# Fitting a helical minibinder to a Lysobacter membrane protein

An isoleucine stands out among the glycines and alanines in the loops of this binding site, offering a branched, nonpolar side chain where many residues offer little but backbone. It belongs to the target, a membrane protein from Lysobacter, whose sequence here may cover just one domain.

Target sequence: MKNQIASLALLLSLGLAGPSHAAGIGDTGTVEESDGNISIEGTNIERSFVGTGGQLQIVGSNNRITVSGPLTSVTVDGAGNTVQVDSVKRVEITGAGSKVYYKSAPTKNGRPASSVTGIGSSVSKR

Starting minibinder, 66 residues: SNLSPEEKEALKQSYQAAVADLTVIYKKIKKILEDAGDDDGVEILQEIFSMMLEIMNGIYLIILSQ

Computed backbone of the complex, before any changes:
């Protein structure tokens, strides 16, 4: 009990709202594409991209991202994000309630190397 | 529960924003510990992160059921 209460108090004291995640309803944030890499930081962003073997990084909440073509990696940090990708070698999900769906993986067993930290997230073949 | 659909959506967005902020902080601290070679620190951090997420999700579900 004492450790959990201290952890909750610490969480509340650190101020959970970051500037990039203080937006209300509607989409807000930054989308960048460079050298085949796609970076999305925001909330409620719904976008589609063409992958060319680079990396996809998502930071935020309730983003819905679709990538046609191959990616080397997908990294998802935050809550309630959904990613659909055609091909990916590695997936990392951290946080809560995010989902990554893939059609194929160019790996020996046909599945991406996956790391899921937190609660309620998954990597699933579609 | 007595929450309107609009109030439930606002609560969900606040919960998700808080989790996203915590996740960013977690990954920054994890990187610092990994760079220092502090594997025991990383394990403790991961346990704390998981516990915080469980507490936040539990509070969210309790409020949602009001």

All structures are models, and computation, not experiment, decides whether a swap strengthens binding, weakens it or leaves it alone. Each design is compared with the baseline, the best design up to that point.

## Phenylalanine 49 to leucine

Q: Phe49, in the binder's second helix, rests against the target's strand residues Thr94 and Thr117. What happens with leucine in its place?

A: The design ranks far worse, so Phe49 stays. The variant cannot be placed reliably on the target. Leucine is also nonpolar, but it may cover the threonines less well than a flat ring does.

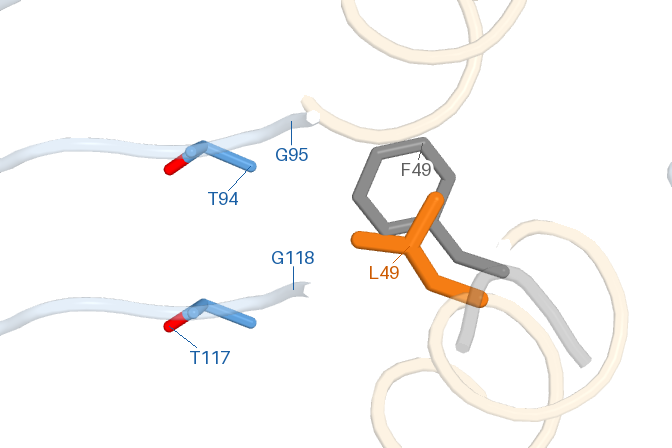
Phenylalanine 49 (gray) to leucine (orange), with target Thr94, Gly95, Thr117 and Gly118 in blue. The close-ups each come from a single predicted structure, whose polar contacts are dashed; only those that persist from model to model count as bonds in the text.

## Methionine 51 to leucine

Q: The binder's Met51, also in the second helix, only grazes target Gln4. How does leucine fare here?

A: Computed binding holds about level, and the baseline stands. The pose shifts and Leu51 makes no lasting target contact, suggesting that the light touch on Gln4 contributes little.

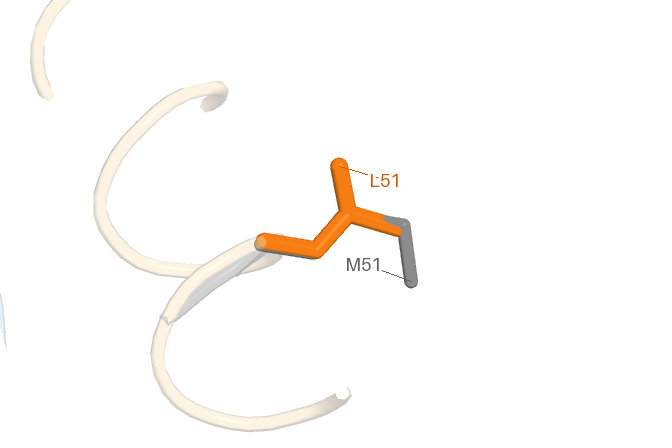
Methionine 51 to leucine, with the old binder laid onto the new pose and no target residue near enough to draw.

## Glutamate 9 to glutamine

Q: Glu9, in the binder's first helix, has no consistent contact with the target. What follows when glutamine removes its charge?

A: The swap is predicted to diminish binding sharply and is dropped. No dependable pose emerges. The contacts do not explain this, though the charge might help stabilize the binder itself.

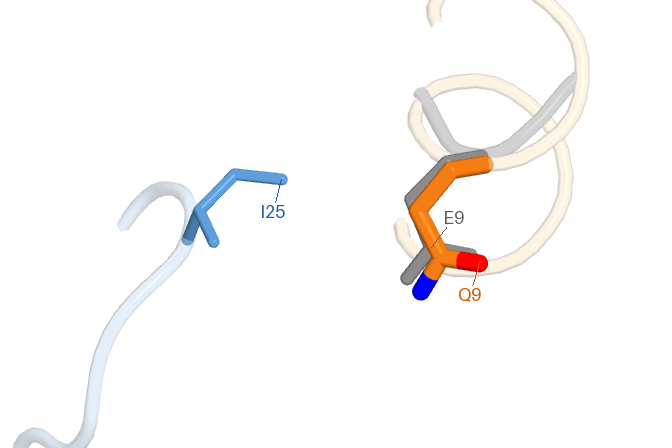
Glutamate 9 to glutamine, laid onto the earlier pose, with target Ile25.

## Methionine 52 to aspartate

Q: Met52, in the binder's second helix, brushes target Ser7. What does a short, acidic aspartate do there?

A: Computed binding goes down steeply, and methionine is retained. Asp52 sits more closely against Ser7, but the pose shifts and binder Lys27 loses its salt bridge to target Glu92. That loss, along with aspartate's poor fit in helices, may outweigh the closer contact.

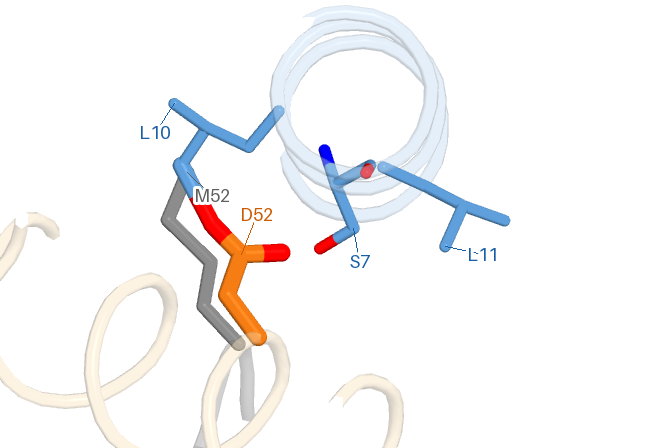
Methionine 52 to aspartate, with target Ser7, Leu10 and Leu11.

## Phenylalanine 49 to tryptophan

Q: Binder Phe49 lies across target Thr94 and Thr117. How does the larger aromatic tryptophan compare?

A: It ranks far worse and is discarded, with no trustworthy pose to inspect. Since leucine also does badly, the position seems to need phenylalanine's particular size and shape.

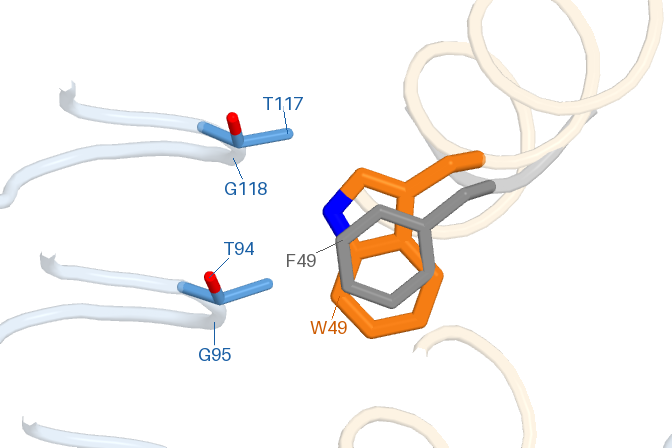
Phenylalanine 49 to tryptophan, laid onto the earlier pose, with target Thr94, Gly95, Thr117 and Gly118.

## Leucine 53 to lysine

Q: One helical turn along, binder Leu53 nestles against the target's loop residues Gly95, Gly118 and Ile119. What is the effect of lysine?

A: Predicted binding falls a long way, so leucine remains. The model finds no convincing placement, plausibly because this patch has no acidic side chain to offset a buried positive charge.

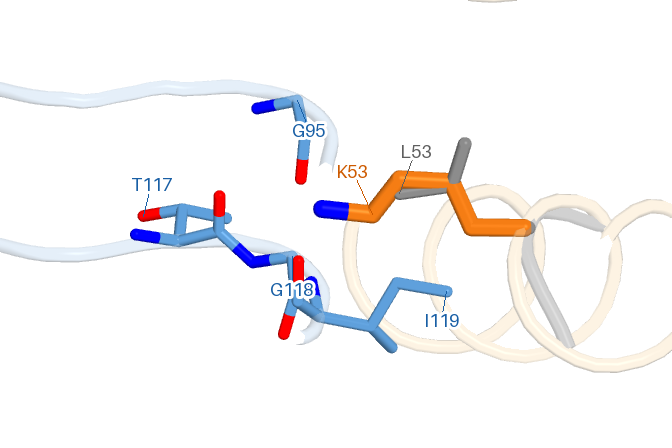
Leucine 53 to lysine, laid onto the earlier pose, with target Gly95, Thr117, Gly118 and Ile119.

## Alanine 20 to proline

Q: Ala20, in the binder's first helix, sits against target Gly60. How does the design respond to proline?

A: It ranks far worse, and alanine is kept. The bound arrangement becomes uncertain. Proline lacks the backbone hydrogen that helical hydrogen bonding requires, so it probably distorts a stretch facing the target.

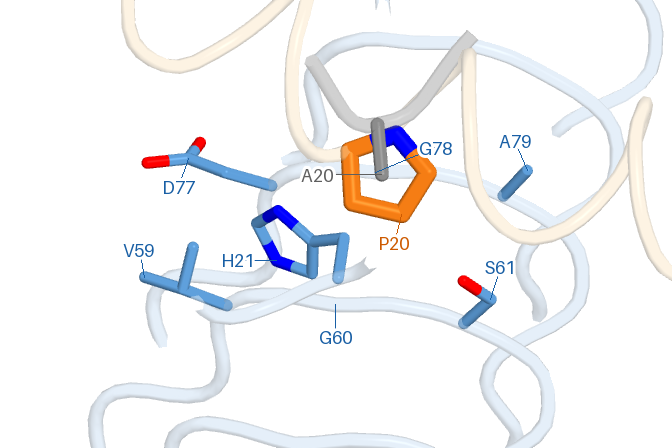
Alanine 20 to proline, laid onto the earlier pose, with target residues including Val59, Gly60, Gly78 and Ala79.

## Leucine 53 to alanine

Q: Binder Leu53 meets target Gly95, Gly118 and Ile119. What if it is trimmed to alanine?

A: This is predicted to diminish binding greatly, and the baseline is unchanged. No reliable pose is found. Alanine likely leaves a gap, and together with the lysine result this suggests a need for both bulk and nonpolar character.

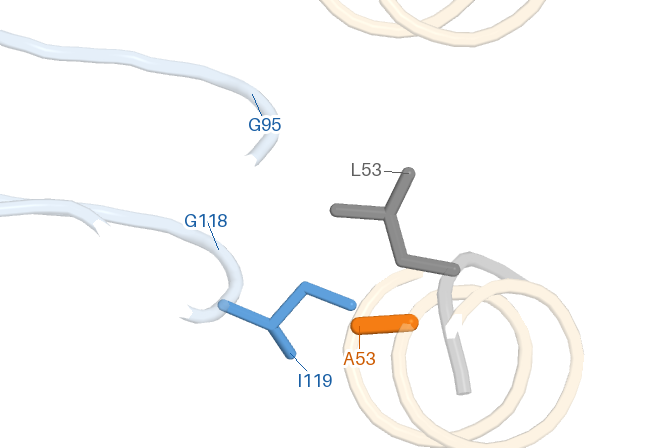
Leucine 53 to alanine, laid onto the earlier pose, with target Gly95, Gly118 and Ile119.

## Glutamine 16 to serine

Q: Gln16, in the binder's first helix, leans on Ala79 in a target loop. Where does the smaller, still polar serine rank?

A: Far worse, so glutamine stays. In a shifted pose, Ser16 only skims target Ser61, Asn62 and Ala79. It appears too short to make firm contact.

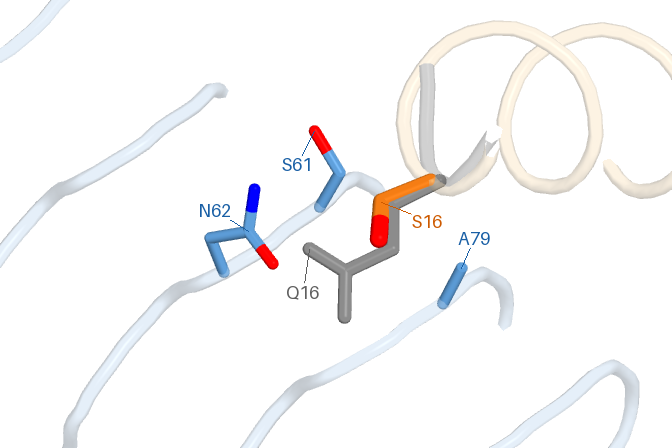
Glutamine 16 to serine, with the old binder laid onto the new pose beside target Ser61, Asn62 and Ala79.

## Asparagine 57 to tyrosine

Q: Asn57, in the binder's second helix, contacts Ile119, the target's loop isoleucine. What comes of putting tyrosine there?

A: The swap is predicted to boost binding, and this design becomes the baseline. The pose shifts, with Tyr57 still against Ile119. An aromatic ring probably suits that hydrocarbon side chain better than a small polar amide does.

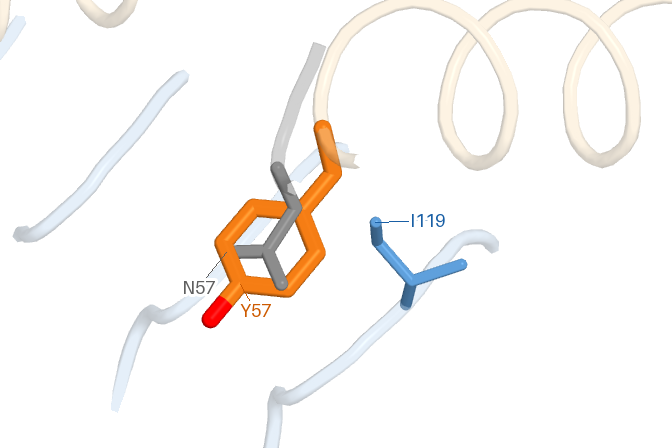
Asparagine 57 to tyrosine, with target Ile119.

## Glutamate 54 to methionine

Q: Nearby, binder Glu54 makes glancing contact with target Ile119. What does a flexible, nonpolar methionine change?

A: The ranking is about the same, and the swap is not carried forward. Met54 reaches Ile119 just as faintly, so the position may be too peripheral for its chemistry to count.

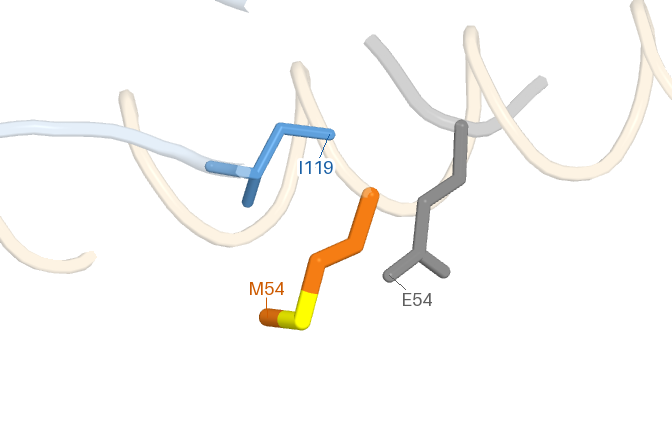
Glutamate 54 to methionine, with target Ile119.

## Glutamate 54 to isoleucine

Q: Suppose binder Glu54, at the fringe of target Ile119, becomes the stiffer, branched isoleucine. What then?

A: Computed binding is essentially unchanged, and Glu54 remains. Although the pose shifts, Ile54 also only grazes Ile119. A nonpolar side chain apparently earns nothing without close contact.

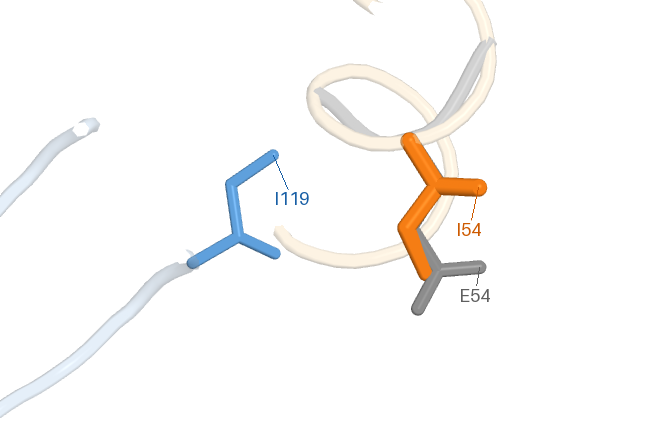
Glutamate 54 to isoleucine, with the old binder laid onto the new pose beside target Ile119.

## Tyrosine 15 to valine

Q: Tyr15, in the binder's first helix, lightly touches target Ala96 and Ile119. How does valine do?

A: Computed binding goes down by a wide margin, so Tyr15 is kept. Val15 has no stable target contact, and the pose shifts. Binder Tyr57 gains contact with target Ala96, but binder Phe49 loses the contact it has with target Gly95 in the baseline, and a backbone hydrogen bond between binder Gln16 and target Ser61 disappears. The ring may brace the interface, or valine may weaken the helix.

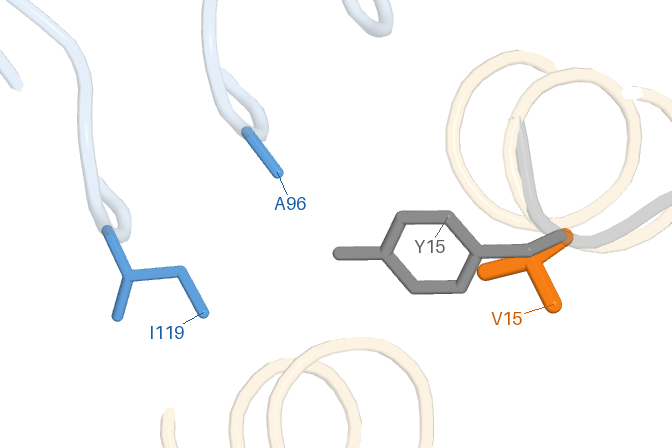
Tyrosine 15 to valine, with target Ala96 and Ile119.

## Serine 50 to leucine

Q: Ser50, in the binder's second helix, just reaches target Gly118 and Ile119. What is the result with leucine?

A: The design ranks better and becomes the baseline, carrying both Leu50 and Tyr57. Leu50 settles against Gly118, and binder Gln46 gains contact with target Thr117. Leucine likely fills space over the glycine that serine leaves open. The hydrogen bond from Gln16 to target Ser61 and Phe49's contact with target Gly95 vanish here too, so neither seems essential.

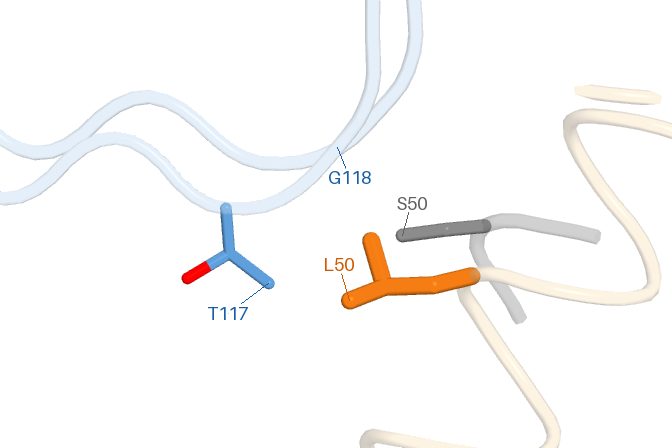
Serine 50 to leucine, with target Thr117 and Gly118.

## Isoleucine 63 to leucine

Q: Ile63, near the end of the binder's second helix, has no regular partner on the target. What happens with its isomer, leucine?

A: Predicted binding stays much the same, and so the baseline holds. Leu63 finds no partner either, and presumably serves the helix about equally well.

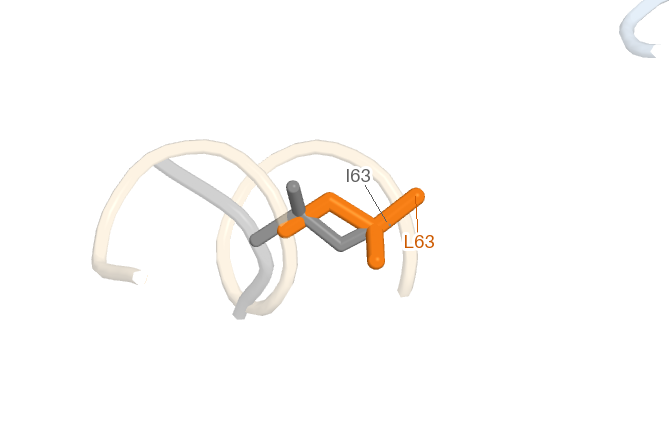
Isoleucine 63 to leucine, with the old binder laid onto the new pose and no target residue near enough to draw.

## Glutamine 16 to asparagine

Q: Binder Gln16 rests on target Ala79. How does asparagine, the same amide on a shorter chain, compare?

A: The two rank about level, and glutamine stays. Asn16 keeps the Ala79 contact and lies against target Asn62, forming a hydrogen bond with it. Elsewhere, binder Ala20 meets target Gly78, and binder Ile59 meets target Leu12. Unlike serine, asparagine seems long enough, though its hydrogen bond may merely replace one to water.

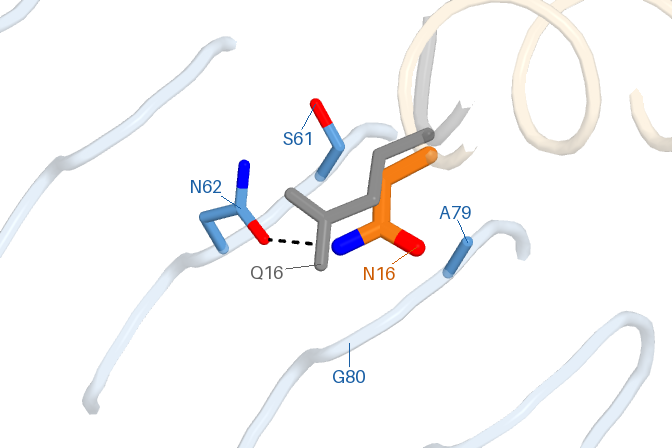
Glutamine 16 to asparagine, with target Ser61, Asn62, Ala79 and Gly80.

## Alanine 18 to methionine

Q: Ala18, in the binder's first helix, makes no sustained target contact. What does the longer methionine do?

A: Computed binding hardly moves, and the swap is left out. Met18 does reach Leu16 in a target helix, but the contact may only repay the cost of ordering a flexible side chain.

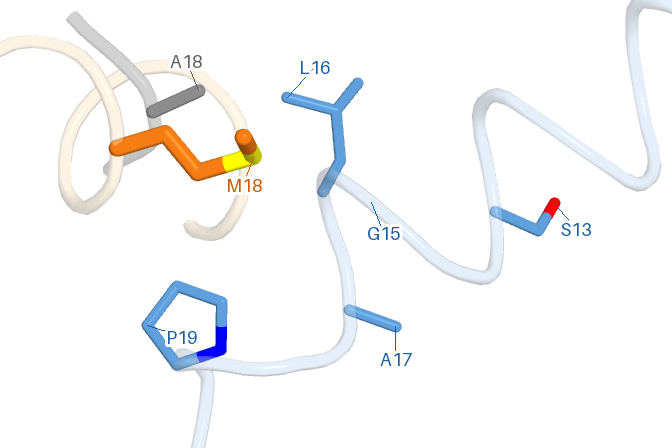
Alanine 18 to methionine, with target Ser13, Gly15, Leu16, Ala17 and Pro19.

## What this target wants from a binder

The best design overall combines asparagine 57 to tyrosine with serine 50 to leucine. It ranks far better than the start, and its interface is modelled with confidence.

Final sequence: SNLSPEEKEALKQSYQAAVADLTVIYKKIKKILEDAGDDDGVEILQEIFLMMLEIMYGIYLIILSQ

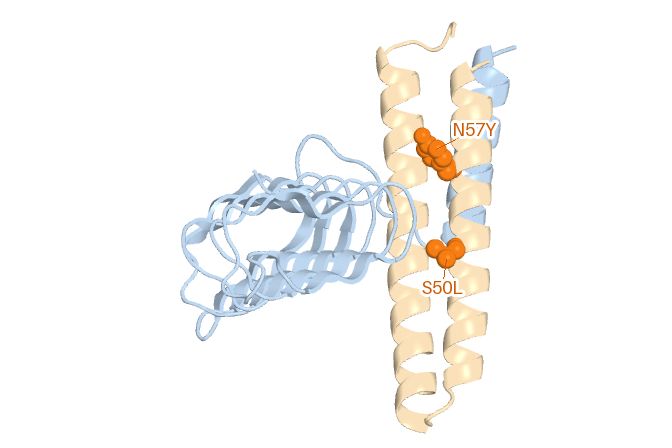
The whole final complex, with the target pale blue, the binder pale orange and the side chains that differ from the start as orange spheres.

The predictions favor a second helix with a largely nonpolar face: Phe49 over target Thr94 and Thr117, Leu50 over Gly118, Leu53 against Gly95, Gly118 and Ile119, and Tyr57 beside Ile119. Position 49 prefers phenylalanine to both leucine and tryptophan, and position 53 appears to need uncharged bulk.

On the first helix, they favor tyrosine at 15, an amide side chain at 16 and alanine at 20. Binder Val19, Thr23 and Tyr26 also line the interface, and Lys27 forms salt bridges with target Asp77 and Glu92, although no swap tests these positions directly.

The predictions argue against proline at 20, serine at 16, valine at 15, aspartate at 52, and lysine or alanine at 53. They also favor keeping Glu9, despite its lack of a steady target partner. The swaps at 18, 51, 54 and 63 make little difference. The computed gains come from replacing small polar residues with larger, more hydrophobic ones that sit firmly against the target's Gly118 and Ile119.